The target, an endoribonuclease from Actinomycetes or possibly one domain of it, had this sequence: MIQRWNPETVAAPIGPYSHLVRVPADHELVVVSGQIGVLPDGELAGPDAESQTRALLGNLERLLEASGAGPEHLVKVFSMLSGTEHLAGFRTAMRETFTRWYPEADWPAQSLIVVAALARPELVVEVEALIAVPRAV

The starting binder was this nanobody: QVQLVESGGGMVQPGGSLRLSCAASGFRFELSSMSWVRRAPGKGPEWVSYIDAYGKEILYADSVKGRFTISRDNAKNTLYLQMNSLKPEDTALYYCARMNFVTLEIQYWGQGTQVTVSS

A model of the two together, with the target as the first chain:
Amino acid sequence: MIQRWNPETVAAPIGPYSHLVRVPADHELVVVSGQIGVLPDGELAGPDAESQTRALLGNLERLLEASGAGPEHLVKVFSMLSGTEHLAGFRTAMRETFTRWYPEADWPAQSLIVVAALARPELVVEVEALIAVPRAV
Amino acid sequence: QVQLVESGGGMVQPGGSLRLSCAASGFRFELSSMSWVRRAPGKGPEWVSYIDAYGKEILYADSVKGRFTISRDNAKNTLYLQMNSLKPEDTALYYCARMNFVTLEIQYWGQGTQVTVSS
Repeated sequence: MIQRWNPETVAAPIGPYSHLVRVPADHELVVVSGQIGVLPDGELAGPDAESQTRALLGNLERLLEASGAGPEHLVKVFSMLSGTEHLAGFRTAMRETFTRWYPEADWPAQSLIVVAALARPELVVEVEALIAVPRAV
Repeated sequence: QVQLVESGGGMVQPGGSLRLSCAASGFRFELSSMSWVRRAPGKGPEWVSYIDAYGKEILYADSVKGRFTISRDNAKNTLYLQMNSLKPEDTALYYCARMNFVTLEIQYWGQGTQVTVSS
């Protein structure tokens, strides 16, 4: 089983993440390319970080399902924002989804950074992830 | 139903100017990247200019750079093309096009507006 824990020798997490995640040897790694705030039809979900984060987490959920996985198989989430003005909207959408995905607060590892720009002017958030899936047979 | 209606075409002498408009409806224009594309007699479509949803990224074909200016008014759901220093080779049917955000392929075209540059 995937293990998540916070050693007492490090200050408690300041957000919805775990300091450490251990992947057992009977799991295989699935790498998720950076997801952006577009809907399945390829349209931008909205101009703001809340709308784009909600959409990209929907994309991540679909990728988990396509991998035979669920939120419990997320190992690491790496988030990039195009400006600090996007933090509040990002956190709102993340909290909404992570509350549903992790009712016992057993969150994956996470990094969050603010960058100068993303690939397109309209994009305000991008999230990549690592998944660990039990090996078949 | 997506609608793109171009207007402002006509006949003009070489060196003249025209301003094309494209009225958009049936989609979130303010979230859409847009292009102008033209089709000269007997030729395939030629991309002319591109503008992102916010007007921050603008691109032109080399053949029109410095002479044409693309712009948009998101409050009026309207795309514009200001065409200056027109040449006979600019004679074409000009189309307003909505781009797919991800692929940058043309999703929808208007019916076009004719621009004719001749003496």

The site lay on target loops. One stretch supplied V38 and D41 through P47, and another supplied R120, P121, E122 and L123, together offering a mix of charged side chains, hydrophobic groups and backbone. Numbering is sequential along each chain, with no antibody scheme applied. Every structure and binding outcome here was computed, and none was measured. Each step mutated the best design so far, the parent sequence, and was compared with it.

## Step 1: Y54I

We begin in the binder's CDR2, where Y54 lay against the target's P121 and E122 and was changed to isoleucine. The variant was a better predicted binder and became the parent sequence. I54 touched only P121. Perhaps a compact aliphatic side chain suited that proline ring better than a bulky phenol did.

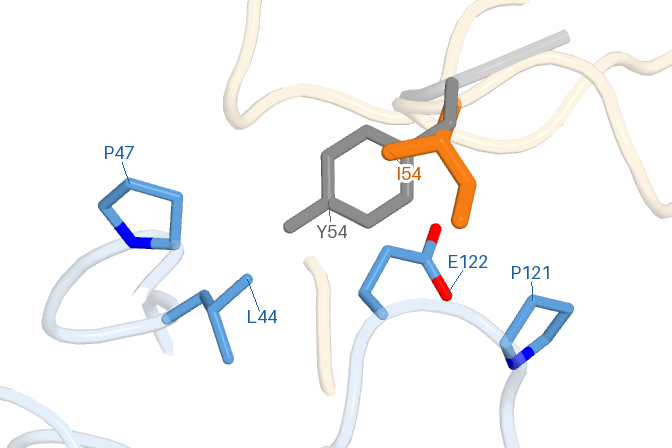
Y54I, with the old side chain in gray, the new one in orange, and target residues L44, P47, P121 and E122 in blue. Dashes in these pictures mark polar contacts in a single prediction; the text follows the consensus of the predictions, so the two can differ.

## Step 2: F101D

In CDR3, F101 nestled among the target's V38, L44, R120, E122 and L123, with a backbone hydrogen bond to R120. Replacing it with aspartate was predicted to weaken binding greatly, and the mutation was dropped. The nanobody could no longer be placed reliably. A small charged group was probably a poor substitute for a ring among hydrophobic neighbors.

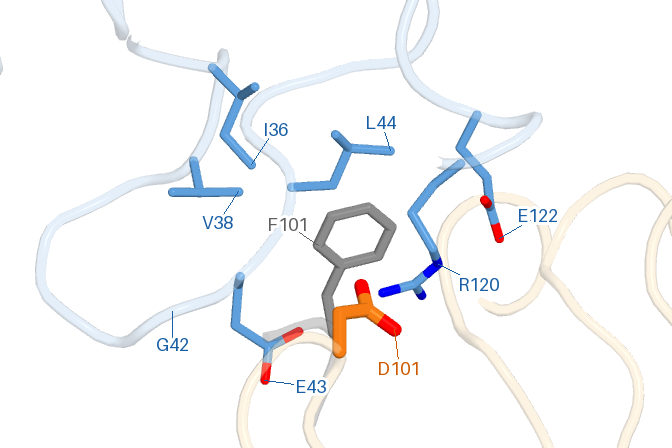
F101D laid onto the parent's pose, with target residues including V38, L44, R120 and E122.

## Step 3: D52H and F101R

Next, F101 became arginine, while D52 in CDR2, which touched the target's P121 and the similarly charged E122, became histidine. The pair ranked far worse and was discarded. No dependable binding geometry emerged. Losing the phenyl ring again could have been enough, so the histidine could not be judged separately.

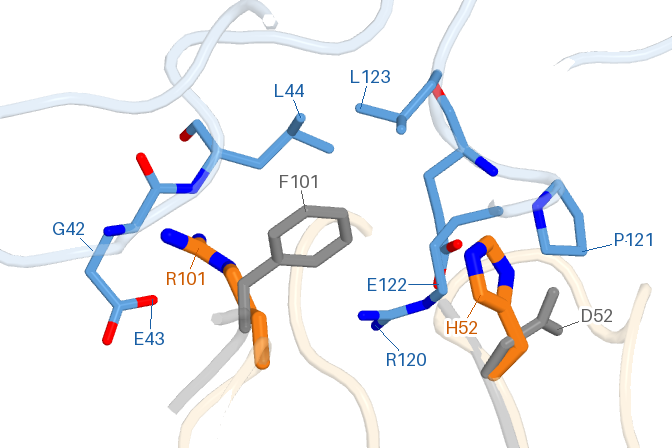
D52H and F101R laid onto the parent's pose, with target residues including L44 and R120 through L123.

## Step 4: N100P

The binder's N100, hydrogen-bonded to the backbone of target D41, was mutated to proline. The calculation strongly disfavored this, and asparagine stayed. The complex was too uncertain to yield contacts, but proline restricts the backbone and may have distorted CDR3 right beside F101.

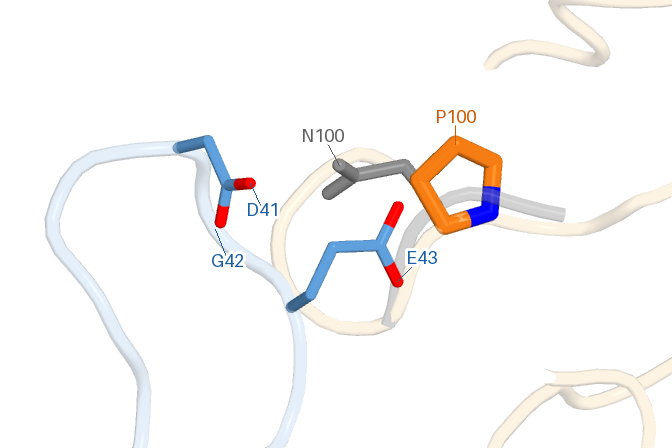
N100P beside target residues D41, G42 and E43.

## Step 5: D52L

What about changing the binder's D52 alone? It sat against the target's P121 and E122, acid beside acid, and here it became leucine. This variant underperformed badly in silico and was set aside, with no trustworthy placement on the target. Aspartate's small size or polarity may have supported the shape of CDR2, outweighing any repulsion.

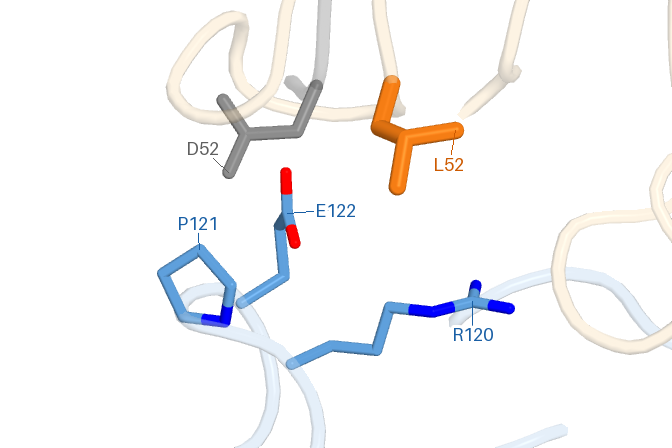
D52L beside target residues R120, P121 and E122.

## Step 6: R98E

Back in CDR3, R98 formed a salt bridge with target E43, and mutation to glutamate reversed its charge. The result was a poorer predicted binder, so the parent sequence stood. E98 now lay close to the target's E43, presumably turning an attraction into a repulsion.

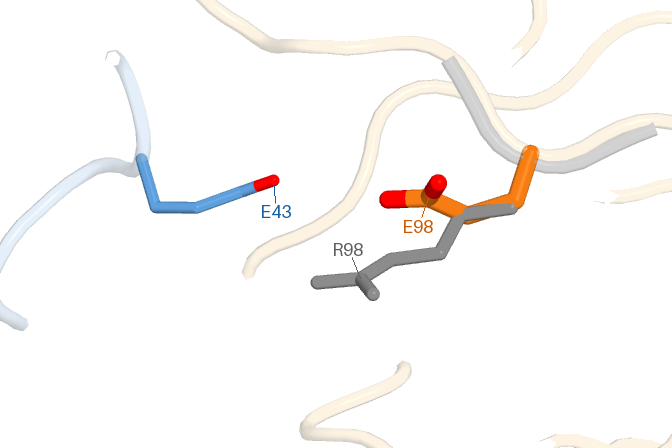
R98E beside target residue E43.

## Step 7: M99L and N100K

Two CDR3 neighbors then changed together. M99, which had no consistent target contact, became leucine, and N100, bonded to the backbone of target D41, became lysine. The pair outperformed the parent sequence in silico, and both were carried forward.

L99 still made no consistent contact, K100 only grazed target E43, and the binder's Q107 lost its hydrogen bond to E43. Those contacts did not explain the gain. Leucine might have settled the loop, or lysine might have suited the acidic surroundings, but neither was tested alone.

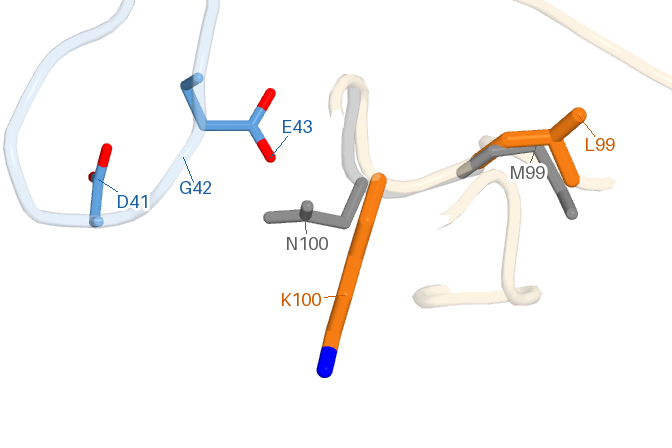
M99L and N100K, with target residues D41, G42 and E43.

## Step 8: F101N

By now the binder's F101 touched target E43 as well as V38, L44, R120, E122 and L123. It was changed to asparagine, which is polar but uncharged. The variant ranked far worse, and phenylalanine remained. Its position on the target was unresolved. Since a neutral replacement also fared badly, the likely problem was the missing hydrophobic bulk, beyond any added charge.

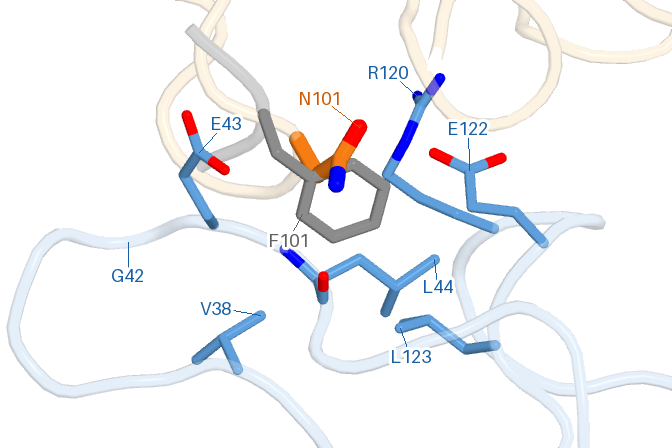
F101N among target residues including V38, L44, R120, E122 and L123.

## Step 9: I54L and V102L

The binder's I54 rested on target P121, while its V102 touched target V38 and G42 and shared a backbone-to-backbone hydrogen bond with G42. Both became leucine. Predicted binding was essentially unchanged, and neither mutation was kept. L54 reached target E122 as well as P121, and L102 kept its neighbors but lost the hydrogen bond. Both swaps may have been tolerated, or their effects may have cancelled.

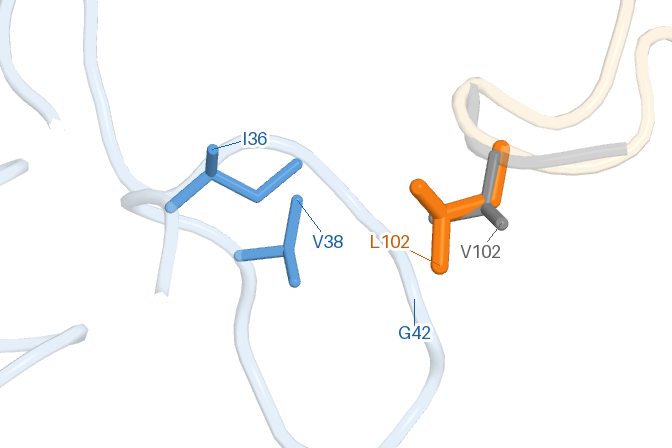
V102L beside target residues I36, V38 and G42.

## Step 10: S33Q

Over in CDR1, S33 hydrogen-bonded to target E122 and was lengthened to glutamine. The variant ranked about the same, so serine stayed. Q33 only brushed the target's R120 and E122. The binder's V102 gained a backbone hydrogen bond to R120, while its D52 lost packing against E122 and its F101 against R120. These shifts may have roughly balanced.

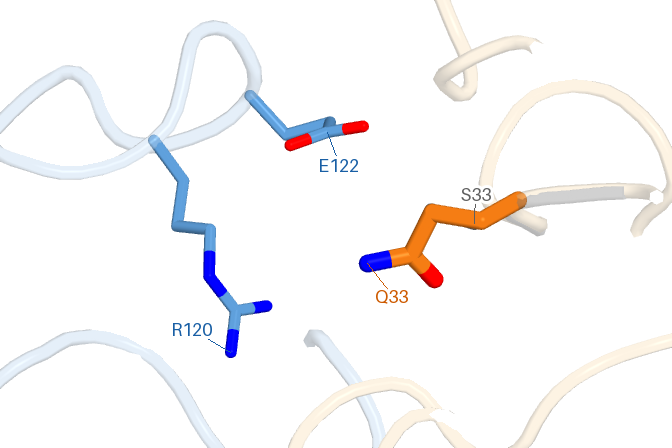
S33Q beside target residues R120 and E122.

## Step 11: R28Y

Also in CDR1, R28 made only glancing contact with target P47, and it was replaced by tyrosine. Binding was predicted to weaken sharply, and the mutation was dropped. No reliable complex was obtained, and so light a contact did not explain so large a loss. Arginine might have contributed through its charge or through the conformation of CDR1.

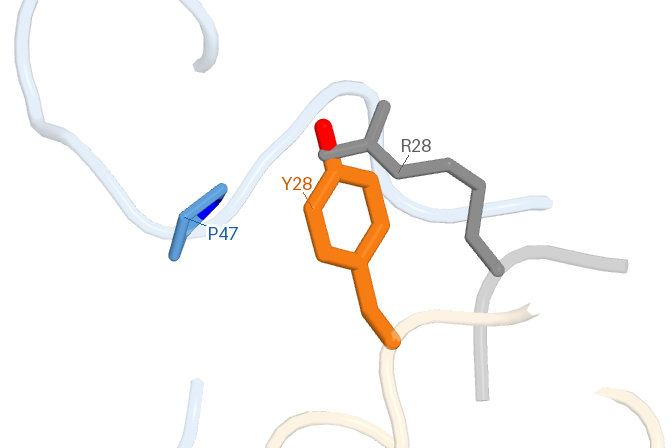
R28Y beside target residue P47.

## Step 12: R98K and K100N

The binder's R98, salt-bridged to target E43, became lysine, while K100, which skimmed the same glutamate, returned to asparagine. The calculation favored this combination, making it the parent sequence.

K98 preserved the salt bridge. N100 hydrogen-bonded to the target's D41 backbone and to E43, and lay against G42, although the binder's S33 lost its hydrogen bond to target E122. A closer polar fit with the charge pair intact was a plausible reason, but the credit belonged to the mutations jointly.

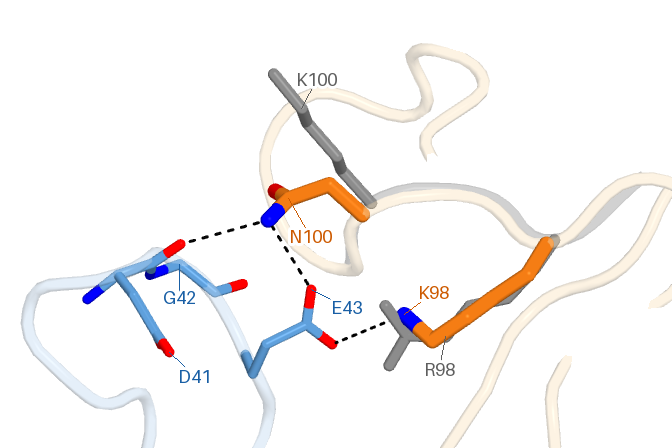
R98K and K100N, with target residues D41, G42 and E43.

## Step 13: S33P

The binder's S33, now only lightly touching the target's R120 and E122, was changed to proline. This was predicted to strengthen binding, and it was kept. P33 itself just grazed R120, but the binder's L31 gained contact with target L44. Proline may have acted indirectly, holding CDR1 in a shape that brought those leucines together.

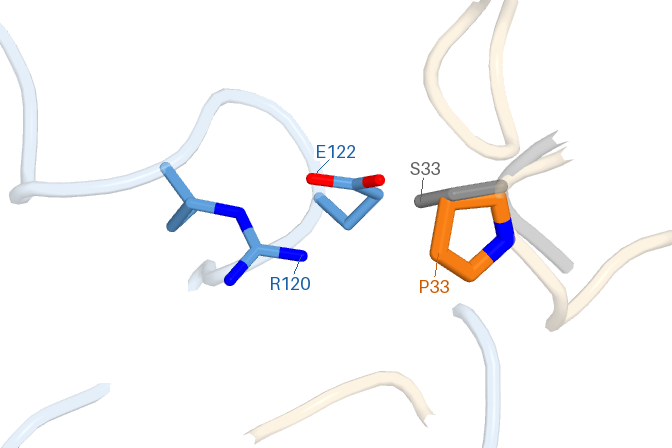
S33P beside target residues R120 and E122.

## Step 14: I54Y

In this parent sequence, I54 touched both P121 and E122 of the target, and it was changed back to tyrosine. The reversion underperformed in silico, so isoleucine stayed. Y54 had the same partners, leaving the contacts uninformative. Still, the result agreed with step 1 and suggested that side-chain shape mattered more here than whether target E122 was reached.

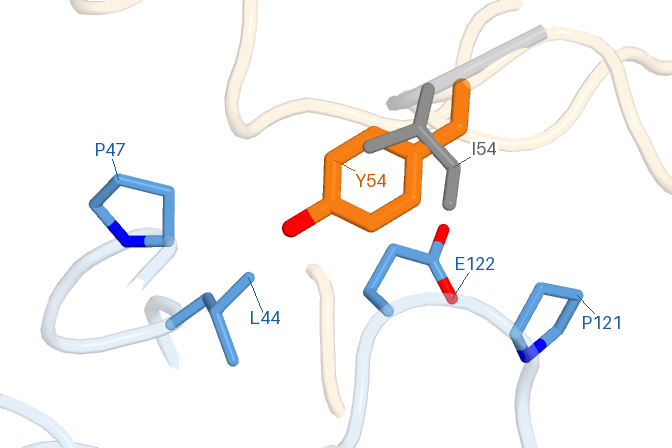
I54Y with target residues L44, P47, P121 and E122.

## Step 15: F101T

The binder's F101, still bridging the target's V38, E43 and L44 on one side and R120, E122 and L123 on the other, became threonine. This was a far poorer predicted binder and was not kept.

T101 retained only the backbone hydrogen bond to R120 and contact with E122. Elsewhere, the binder's Y50 gained a hydrogen bond and its E57 a salt bridge, both with target R120. Binder N100 switched its backbone partner from target D41 to G42, and binder D52 and I54 lost contact with target E122. The new polar contacts apparently could not replace a ring spanning both loops.

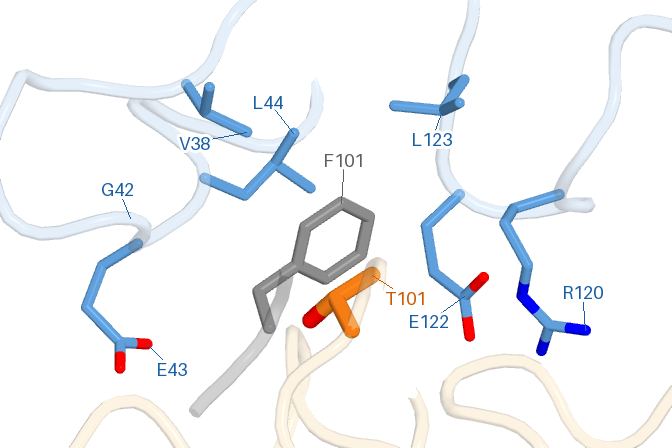
F101T among target residues including V38, L44, R120, E122 and L123.

## The resulting design

The best design came from step 13 and ranked far better than the start, with a confidently predicted interface. It carried S33P, Y54I, R98K and M99L: QVQLVESGGGMVQPGGSLRLSCAASGFRFELSPMSWVRRAPGKGPEWVSYIDAIGKEILYADSVKGRFTISRDNAKNTLYLQMNSLKPEDTALYYCAKLNFVTLEIQYWGQGTQVTVSS

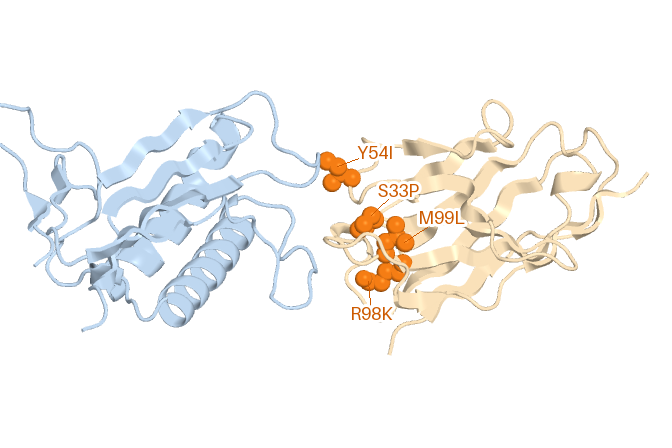
The whole final complex, with the target in pale blue, the binder in pale orange and side chains that differ from the start as orange spheres.

So what did this target want from a binder? Above all, the predictions favored phenylalanine at binder position 101, lying between the target loops. Around it they favored a positive charge at 98 facing target E43, isoleucine over tyrosine at 54 against target P121, and proline at 33, with binder L31 reaching target L44. The best design also had a hydrogen-bonding asparagine at 100 and an aliphatic residue at 102 against target V38. Its K98 and L99 each arrived with another mutation, so their individual value remained open.

The predictions disfavored every polar or charged replacement tried at binder position 101, an acid at 98 and proline at 100. They also argued for keeping the binder's D52 and R28: one looked electrostatically awkward and the other looked peripheral, yet D52L and R28Y each carried a large predicted cost.